Antibody mutations against a CGGC domain-containing protein

The target is a CGGC domain-containing protein from Ilyobacter: MNIKLVAIIQCEKAKNRCSGYACSDSFYKKINSFSEYNNKTQYLSFTCGGCNGKGVGPKISNLVRRMPKLADIKKNEIAVHLSSCITFDNRHSDRCPNVDFMKSIINKAGIETIIEGSYISKKAQIKRELGTYKKHEVNNESRNK

The starting antibody Fv, numbered sequentially along each chain: VH: EVQLQQSGAELVKPGASVKLSCTASGFTIKKYVMHWVKQRPEQGLEWIGRINLTLGMTKYDPKFQGKATITADTSSNSAYLQLSSLTSEDTAVYYCSRGSDGTTPIYWGQGTLVTVSA VL: DIQMTQSPSSLSASLGGKVTITCKASQDIYDNLAWYQHKPGKGPRLLIHYGDFLQPGIPSRFSGSGSGRDYSFSISNLEPEDIATYYCLQYLGYSTFGGGTKLEIK

Here is the predicted structure of the unmutated complex.
Amino acid sequence: MNIKLVAIIQCEKAKNRCSGYACSDSFYKKINSFSEYNNKTQYLSFTCGGCNGKGVGPKISNLVRRMPKLADIKKNEIAVHLSSCITFDNRHSDRCPNVDFMKSIINKAGIETIIEGSYISKKAQIKRELGTYKKHEVNNESRNK
Amino acid sequence: EVQLQQSGAELVKPGASVKLSCTASGFTIKKYVMHWVKQRPEQGLEWIGRINLTLGMTKYDPKFQGKATITADTSSNSAYLQLSSLTSEDTAVYYCSRGSDGTTPIYWGQGTLVTVSA
Amino acid sequence: DIQMTQSPSSLSASLGGKVTITCKASQDIYDNLAWYQHKPGKGPRLLIHYGDFLQPGIPSRFSGSGSGRDYSFSISNLEPEDIATYYCLQYLGYSTFGGGTKLEIK
Repeated sequence: MNIKLVAIIQCEKAKNRCSGYACSDSFYKKINSFSEYNNKTQYLSFTCGGCNGKGVGPKISNLVRRMPKLADIKKNEIAVHLSSCITFDNRHSDRCPNVDFMKSIINKAGIETIIEGSYISKKAQIKRELGTYKKHEVNNESRNK
Repeated sequence: EVQLQQSGAELVKPGASVKLSCTASGFTIKKYVMHWVKQRPEQGLEWIGRINLTLGMTKYDPKFQGKATITADTSSNSAYLQLSSLTSEDTAVYYCSRGSDGTTPIYWGQGTLVTVSA
Repeated sequence: DIQMTQSPSSLSASLGGKVTITCKASQDIYDNLAWYQHKPGKGPRLLIHYGDFLQPGIPSRFSGSGSGRDYSFSISNLEPEDIATYYCLQYLGYSTFGGGTKLEIK
């Protein structure tokens, strides 16, 4: 409800070739998955730390320990976005198989607001608005039942 | 099939409050943004506000702050619009609509007429 | 607050003709603009969103263009069913409808 910090977790492998500009630009403009945040909301990004998904734990633990002291930000005022490069099919990669595992780690650290998505192309966003966008079928089918 | 079914017409007195409902089928409102829009006779459309259930955040047009309250109940898959301190200017058709996060209203309910009359 | 100025407020045009409606935002809205058709007794119908993306099922004679603060909407080959009021909606942050354009066909 009162989100003061958005932390975007990006794919470690994708960051070998991705600057992250589209994600930060989307957040700056408050578009895509960032449309509800205001101009005072802080932005932070880091990678998942590797393809086994375990690297996210230490990074989230560091965040929740630091933010109350440095900025008076509480766990329930943090939203974590698993970036589109982790969560959605694209021309370069499938959905990360460890999405649910990473969510469980983030939840155990006390962060309850976890969003799938960051930057997304105009066309893909429109398909989601229409309900015609299909994520990888394994995830969407379990959701629709 | 995405459908939004709104509650029936209301005839209410000035000063009272009314709560309108909008029940979704074909999707789970928790994953979407629900909007409310006002249309007065012979006048244009006015966006009232929206509720984003994923983030638990509500936004209102400043003209409707204090007048309108948007809530939702995920167990009944329904969104609600409450209008308080009714006056004749609140006589209108009220539409609910679904979008996604950061998106325009796409699917619309049939509208609910509210008539405020002494 | 983002203000939307929609012009003109009304239009009269002939069957088979073309009309253009404009909306100007008070600031850059990054293509977060939609166009709706509204007929009496029915809910609004989304025609175009993100400035220029035609909604599936909407005839190609409807089009949108523009960027930044300045957006245009056109209907070509006007048909009797196009009699309606048309609205732009900006949806960056709070949402704001334009004032509307009532289209009549003479």

All structures and binding effects here come from computation, not measurement.

Problem: What does Y to Q at light-chain position 50, in CDR-L2, do?

Solution: The antibody is less likely to bind, by the model. Y50 lies against K122, Q125 and I126 on a target helix, while Q50 reaches only K122, adding a backbone hydrogen bond. The lost coverage may contribute, and the mutation is dropped.

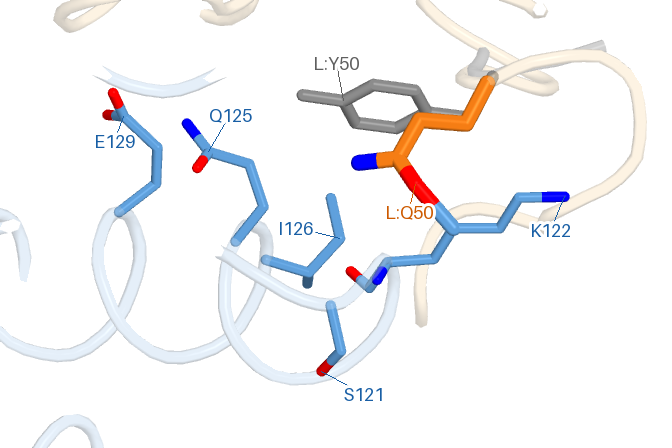
Light-chain Y to Q at position 50 near target K122, Q125 and I126, with the old side chain gray, the new one orange and the target blue. In every panel, a dashed line is a polar contact in that particular model; only those that persist from model to model count as bonds in the text.

Problem: What about heavy-chain T to S at position 28 (CDR-H1) with S to N at position 100 (CDR-H3)?

Solution: Predicted binding is about the same, so the parent sequence stays. Position 28 has no lasting target contact either way, and N100 rests on target E129 as S100 does.

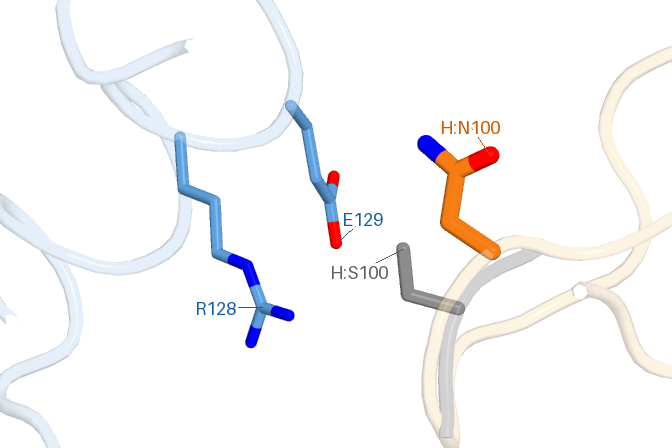
Heavy-chain S to N at position 100, with target R128 and E129.

Problem: Suppose heavy-chain S to Q at position 100 accompanies light-chain Y to A at position 50?

Solution: The pair is computed to be neutral and is not kept. Q100 trades target E129 for R128, and A50 retains only K122. Losing the tyrosine ring is evidently tolerable in this combination, though the contacts do not show why.

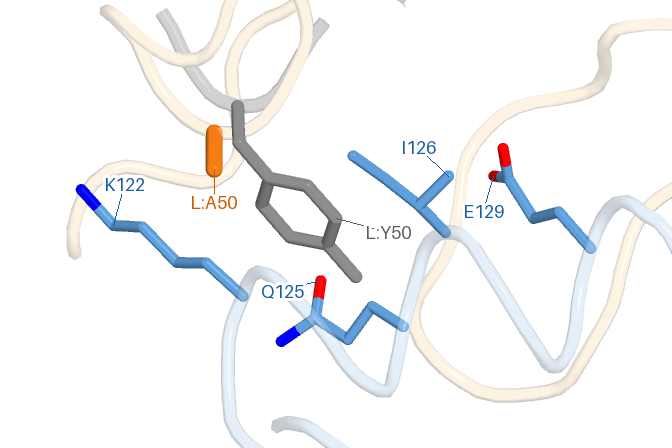
Light-chain Y to A at position 50, with target K122, Q125, I126 and E129.

Problem: How do heavy-chain G to T at position 56 (CDR-H2) and I to L at position 106 (CDR-H3) fare?

Solution: The model finds little difference, and neither is retained. T56 settles against target M1, which glycine only grazes, while L106 loses the isoleucine's contact with E129. Gain and loss may cancel.

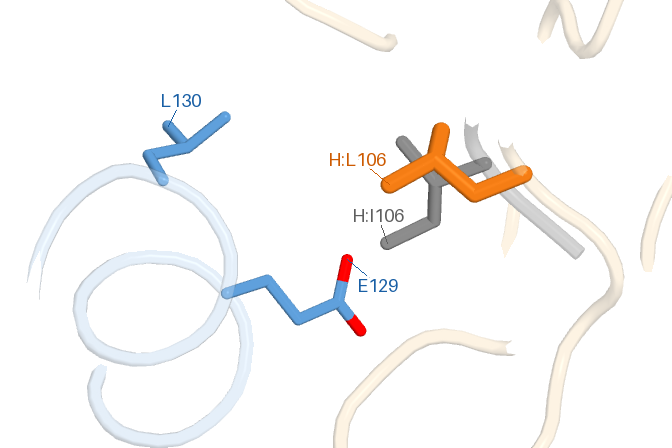
Heavy-chain I to L at position 106, with target E129 and L130.

Problem: What follows from T to R at heavy-chain position 103, in CDR-H3?

Solution: Binding is about as likely as before, by the model. T103 touches target Q125 and E129, whereas the longer arginine meets S35 in a shifted pose, without pairing with an acid. The parent sequence stands.

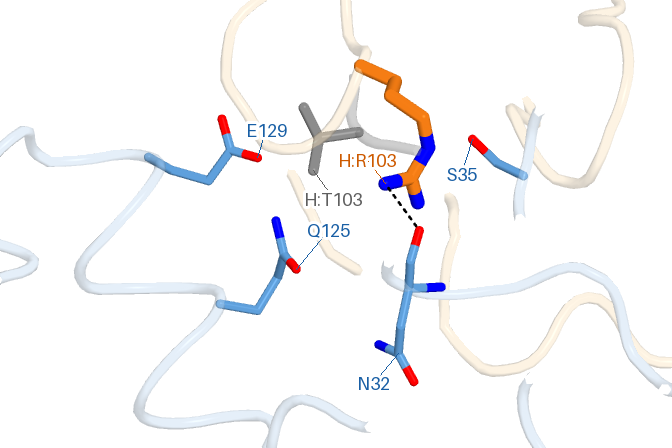
Heavy-chain T to R at position 103, with target S35, Q125 and E129.

Problem: This trial combines heavy-chain L to P at position 55 (CDR-H2) with light-chain Y to K at position 30 (CDR-L1). What happens?

Solution: The pair is computed to be highly unfavorable and is discarded. In the parent sequence, L55 nestles against target E36, Y37 and I115, and Y30 against K29. The mutant cannot be placed reliably. Proline could distort its loop, or lysine could repel K29, but the trial cannot separate them.

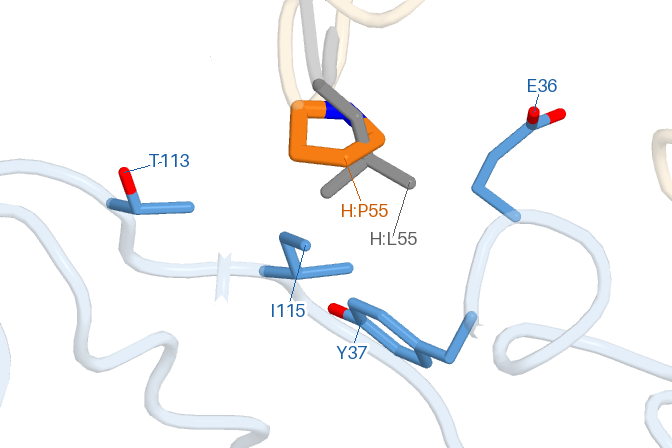
Heavy-chain L to P at position 55, with target E36, Y37 and I115.

Problem: What is the effect of N to W at light-chain position 32, in CDR-L1?

Solution: By the model, the antibody is far less likely to bind. N32 just brushes target I31, and with tryptophan no dependable arrangement emerges. The rigid, bulky ring may not fit, and it is left out.

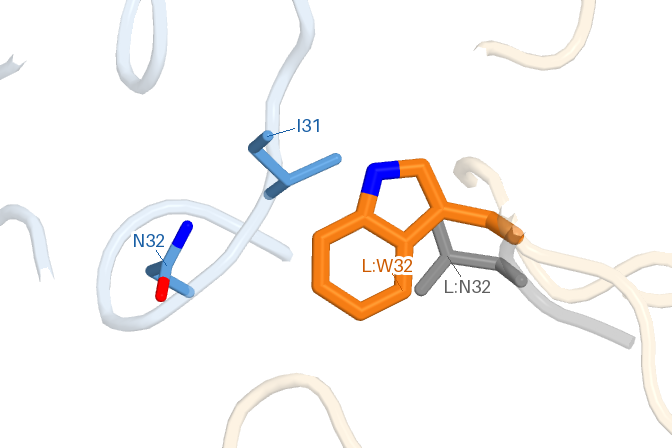
Light-chain N to W at position 32, with target I31 and N32.

Problem: What about G to D at heavy-chain position 102, in CDR-H3?

Solution: This is computed to be favorable and enters the parent sequence. The glycine's backbone hydrogen bond to target S35 disappears, and aspartate makes no stable contact. The benefit may be indirect: the antibody shifts, heavy-chain M57 and K59 engage target Y37, and light-chain Y30 reaches target I31.

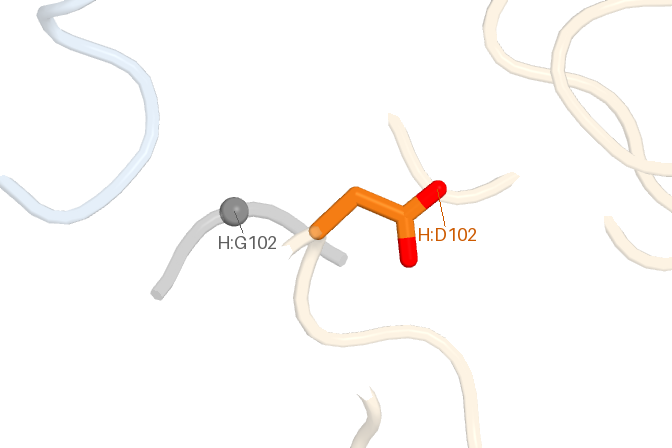
Heavy-chain G to D at position 102, with the old binder overlaid on the new pose and no target residue near enough to draw.

Problem: What does D to T at neighboring heavy-chain position 101 do?

Solution: Binding becomes much less likely, by the model, so D101 stays. It has no firm contact here, and threonine only skims target N32 and S35. The cost may come from a change of pose, which breaks the heavy-chain K59 hydrogen bond to target Y37 and a salt bridge from light-chain D31 to target K123.

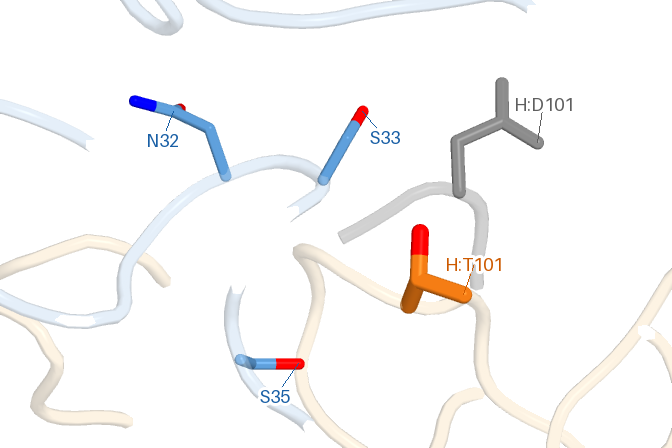
Heavy-chain D to T at position 101, with the old binder overlaid on the new pose, near target N32, S33 and S35.

Problem: How do light-chain N to R at position 32 and F to I at position 53 (CDR-L2) fare together?

Solution: They make the antibody more likely to bind, by the model, and both are carried forward. R32 reaches target I31, which N32 misses in the parent sequence, despite sitting near the like charge of K122. Flexibility may let arginine fit where tryptophan apparently cannot. I53 touches only target I126, where phenylalanine spans K123, I126 and K127. As the pose moves, heavy-chain R98 hydrogen bonds to the target E129 backbone. Neither mutation can be credited alone.

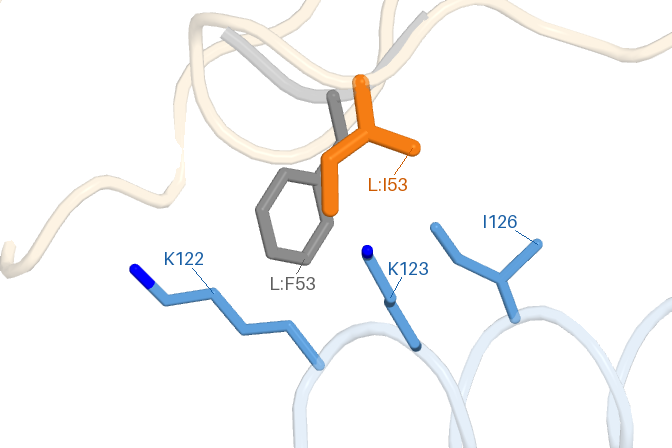
Light-chain F to I at position 53, with the old binder overlaid on the new pose, near target K122, K123 and I126.

Problem: What comes of G to D at light-chain position 93, in CDR-L3?

Solution: The mutation is computed to be strongly unfavorable and is set aside. Both residues merely graze target S35, but the antibody shifts, and heavy-chain R98 and S100 lose their polar bonds to target E129. Glycine may permit a loop shape that supports those distant contacts.

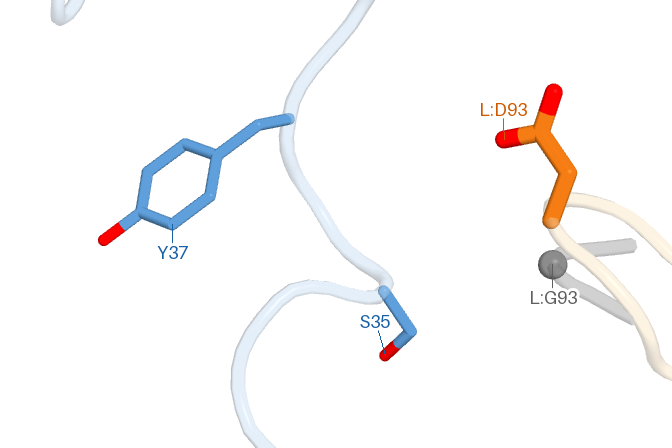
Light-chain G to D at position 93, with target S35 and Y37.

Problem: What if heavy-chain T to Q at position 54 (CDR-H2) comes with D to T at position 101?

Solution: The model rates this antibody more likely to bind, and it becomes the parent sequence. The longer Q54 lies against target I115, which threonine scarcely reaches. D101 now sits near target E36, so neutral T101 plausibly relieves repulsion, while keeping a backbone hydrogen bond to Q125 and adding contact with S33. Heavy-chain D102 also engages target S35. The contrast with T101's earlier trial could reflect Q54, the altered light chain, or both.

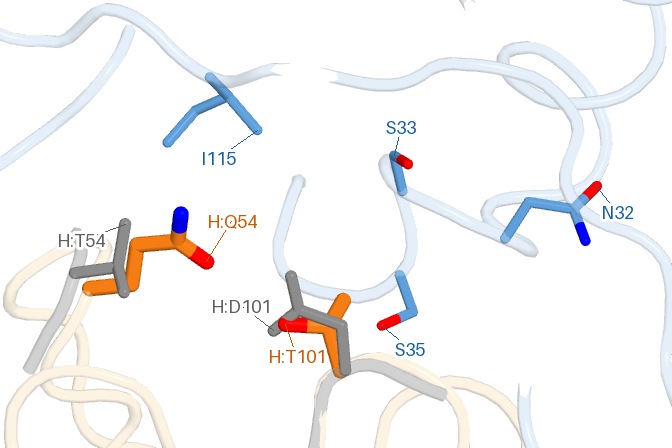
Heavy-chain D to T at position 101 and T to Q at position 54, with target S33, S35 and I115.

Problem: What about heavy-chain T to N at position 103 with light-chain I to L at position 53?

Solution: The combination is computed to be unfavorable and is not adopted. N103 gives up target Q125 and hardly touches S35 and E36. L53 exchanges target K122 for K123 and K127, keeping I126. Heavy-chain R98 and T101 lose hydrogen bonds to the target helix, which may explain the decline.

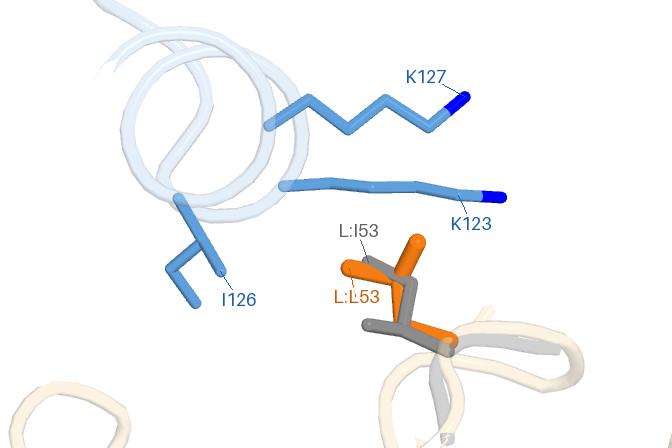
Light-chain I to L at position 53, with the old binder overlaid on the new pose, near target K123, I126 and K127.

Problem: What does heavy-chain S to N at position 100 do by itself?

Solution: It leaves the antibody less likely to bind, by the model, so serine remains. S100 now hydrogen bonds to target E129 through both backbone and side chain, whereas N100 turns to R128. The starting antibody lacks those bonds, which may be why it tolerates replacements here.

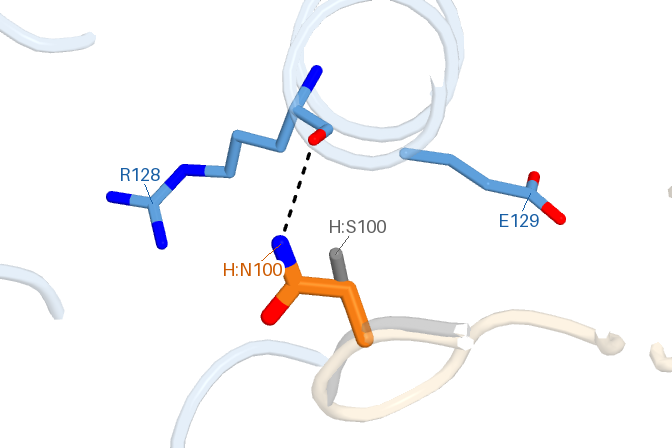
Heavy-chain S to N at position 100, with target R128 and E129.

Problem: And if heavy-chain S to N at position 100 is paired with T to N at position 103?

Solution: This is computed to be unfavorable, and the parent sequence is unchanged. N100 touches target E129 without serine's hydrogen bonds, and N103 leaves Q125 to hydrogen bond with S35. Heavy-chain R98 also loses its bond to the E129 backbone, so the new bonds apparently fail to compensate.

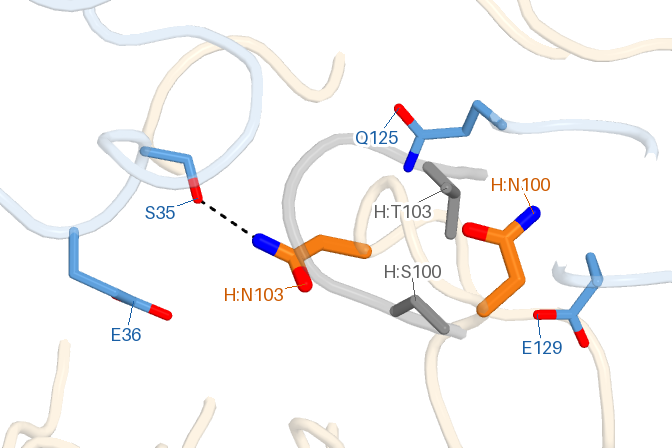
Heavy-chain S to N at position 100 and T to N at position 103, with target S35, Q125 and E129.

The best design carries heavy-chain Q54, T101 and D102 and light-chain R32 and I53. By the model, it is far more likely to bind than the starting antibody, and its interface is confidently predicted.

Final sequence: VH: EVQLQQSGAELVKPGASVKLSCTASGFTIKKYVMHWVKQRPEQGLEWIGRINLQLGMTKYDPKFQGKATITADTSSNSAYLQLSSLTSEDTAVYYCSRGSTDTTPIYWGQGTLVTVSA VL: DIQMTQSPSSLSASLGGKVTITCKASQDIYDRLAWYQHKPGKGPRLLIHYGDILQPGIPSRFSGSGSGRDYSFSISNLEPEDIATYYCLQYLGYSTFGGGTKLEIK

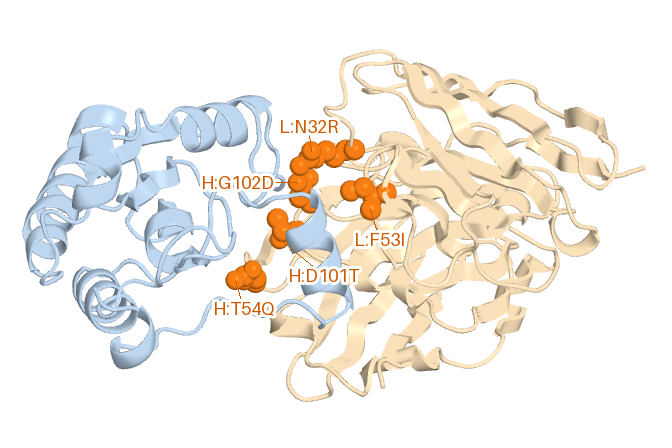
The final complex, with the target pale blue, the binder pale orange and side chains that differ from the start as orange spheres.

The predictions favor a binder that holds both the target's K122 to L130 helix and its I31 to Y37 loop. On the helix, E129 suits a positive partner and a small hydrogen-bond donor, heavy-chain R98 and S100. Target Q125 meets heavy-chain T101 and T103, K122 pairs with acidic light-chain D31, and I126 takes aromatic or branched side chains, light-chain Y50 and I53.

On the loop, target E36 suits positive and polar partners, heavy-chain R50 and N52. Heavy-chain D102 hydrogen bonds to target N32 and S35, and light-chain Y30 and R32 cover target I31. Long side chains at heavy-chain Q54, L55 and M57 together cover target I3, Y37 and I115.

The predictions disfavor tryptophan at light-chain 32, aspartate at light-chain 93, glutamine at light-chain 50, and heavy-chain P55 combined with light-chain K30. Once the hydrogen bonds to target E129 form, they favor preserving them, and they favor threonine at heavy-chain 101 only alongside the other retained mutations.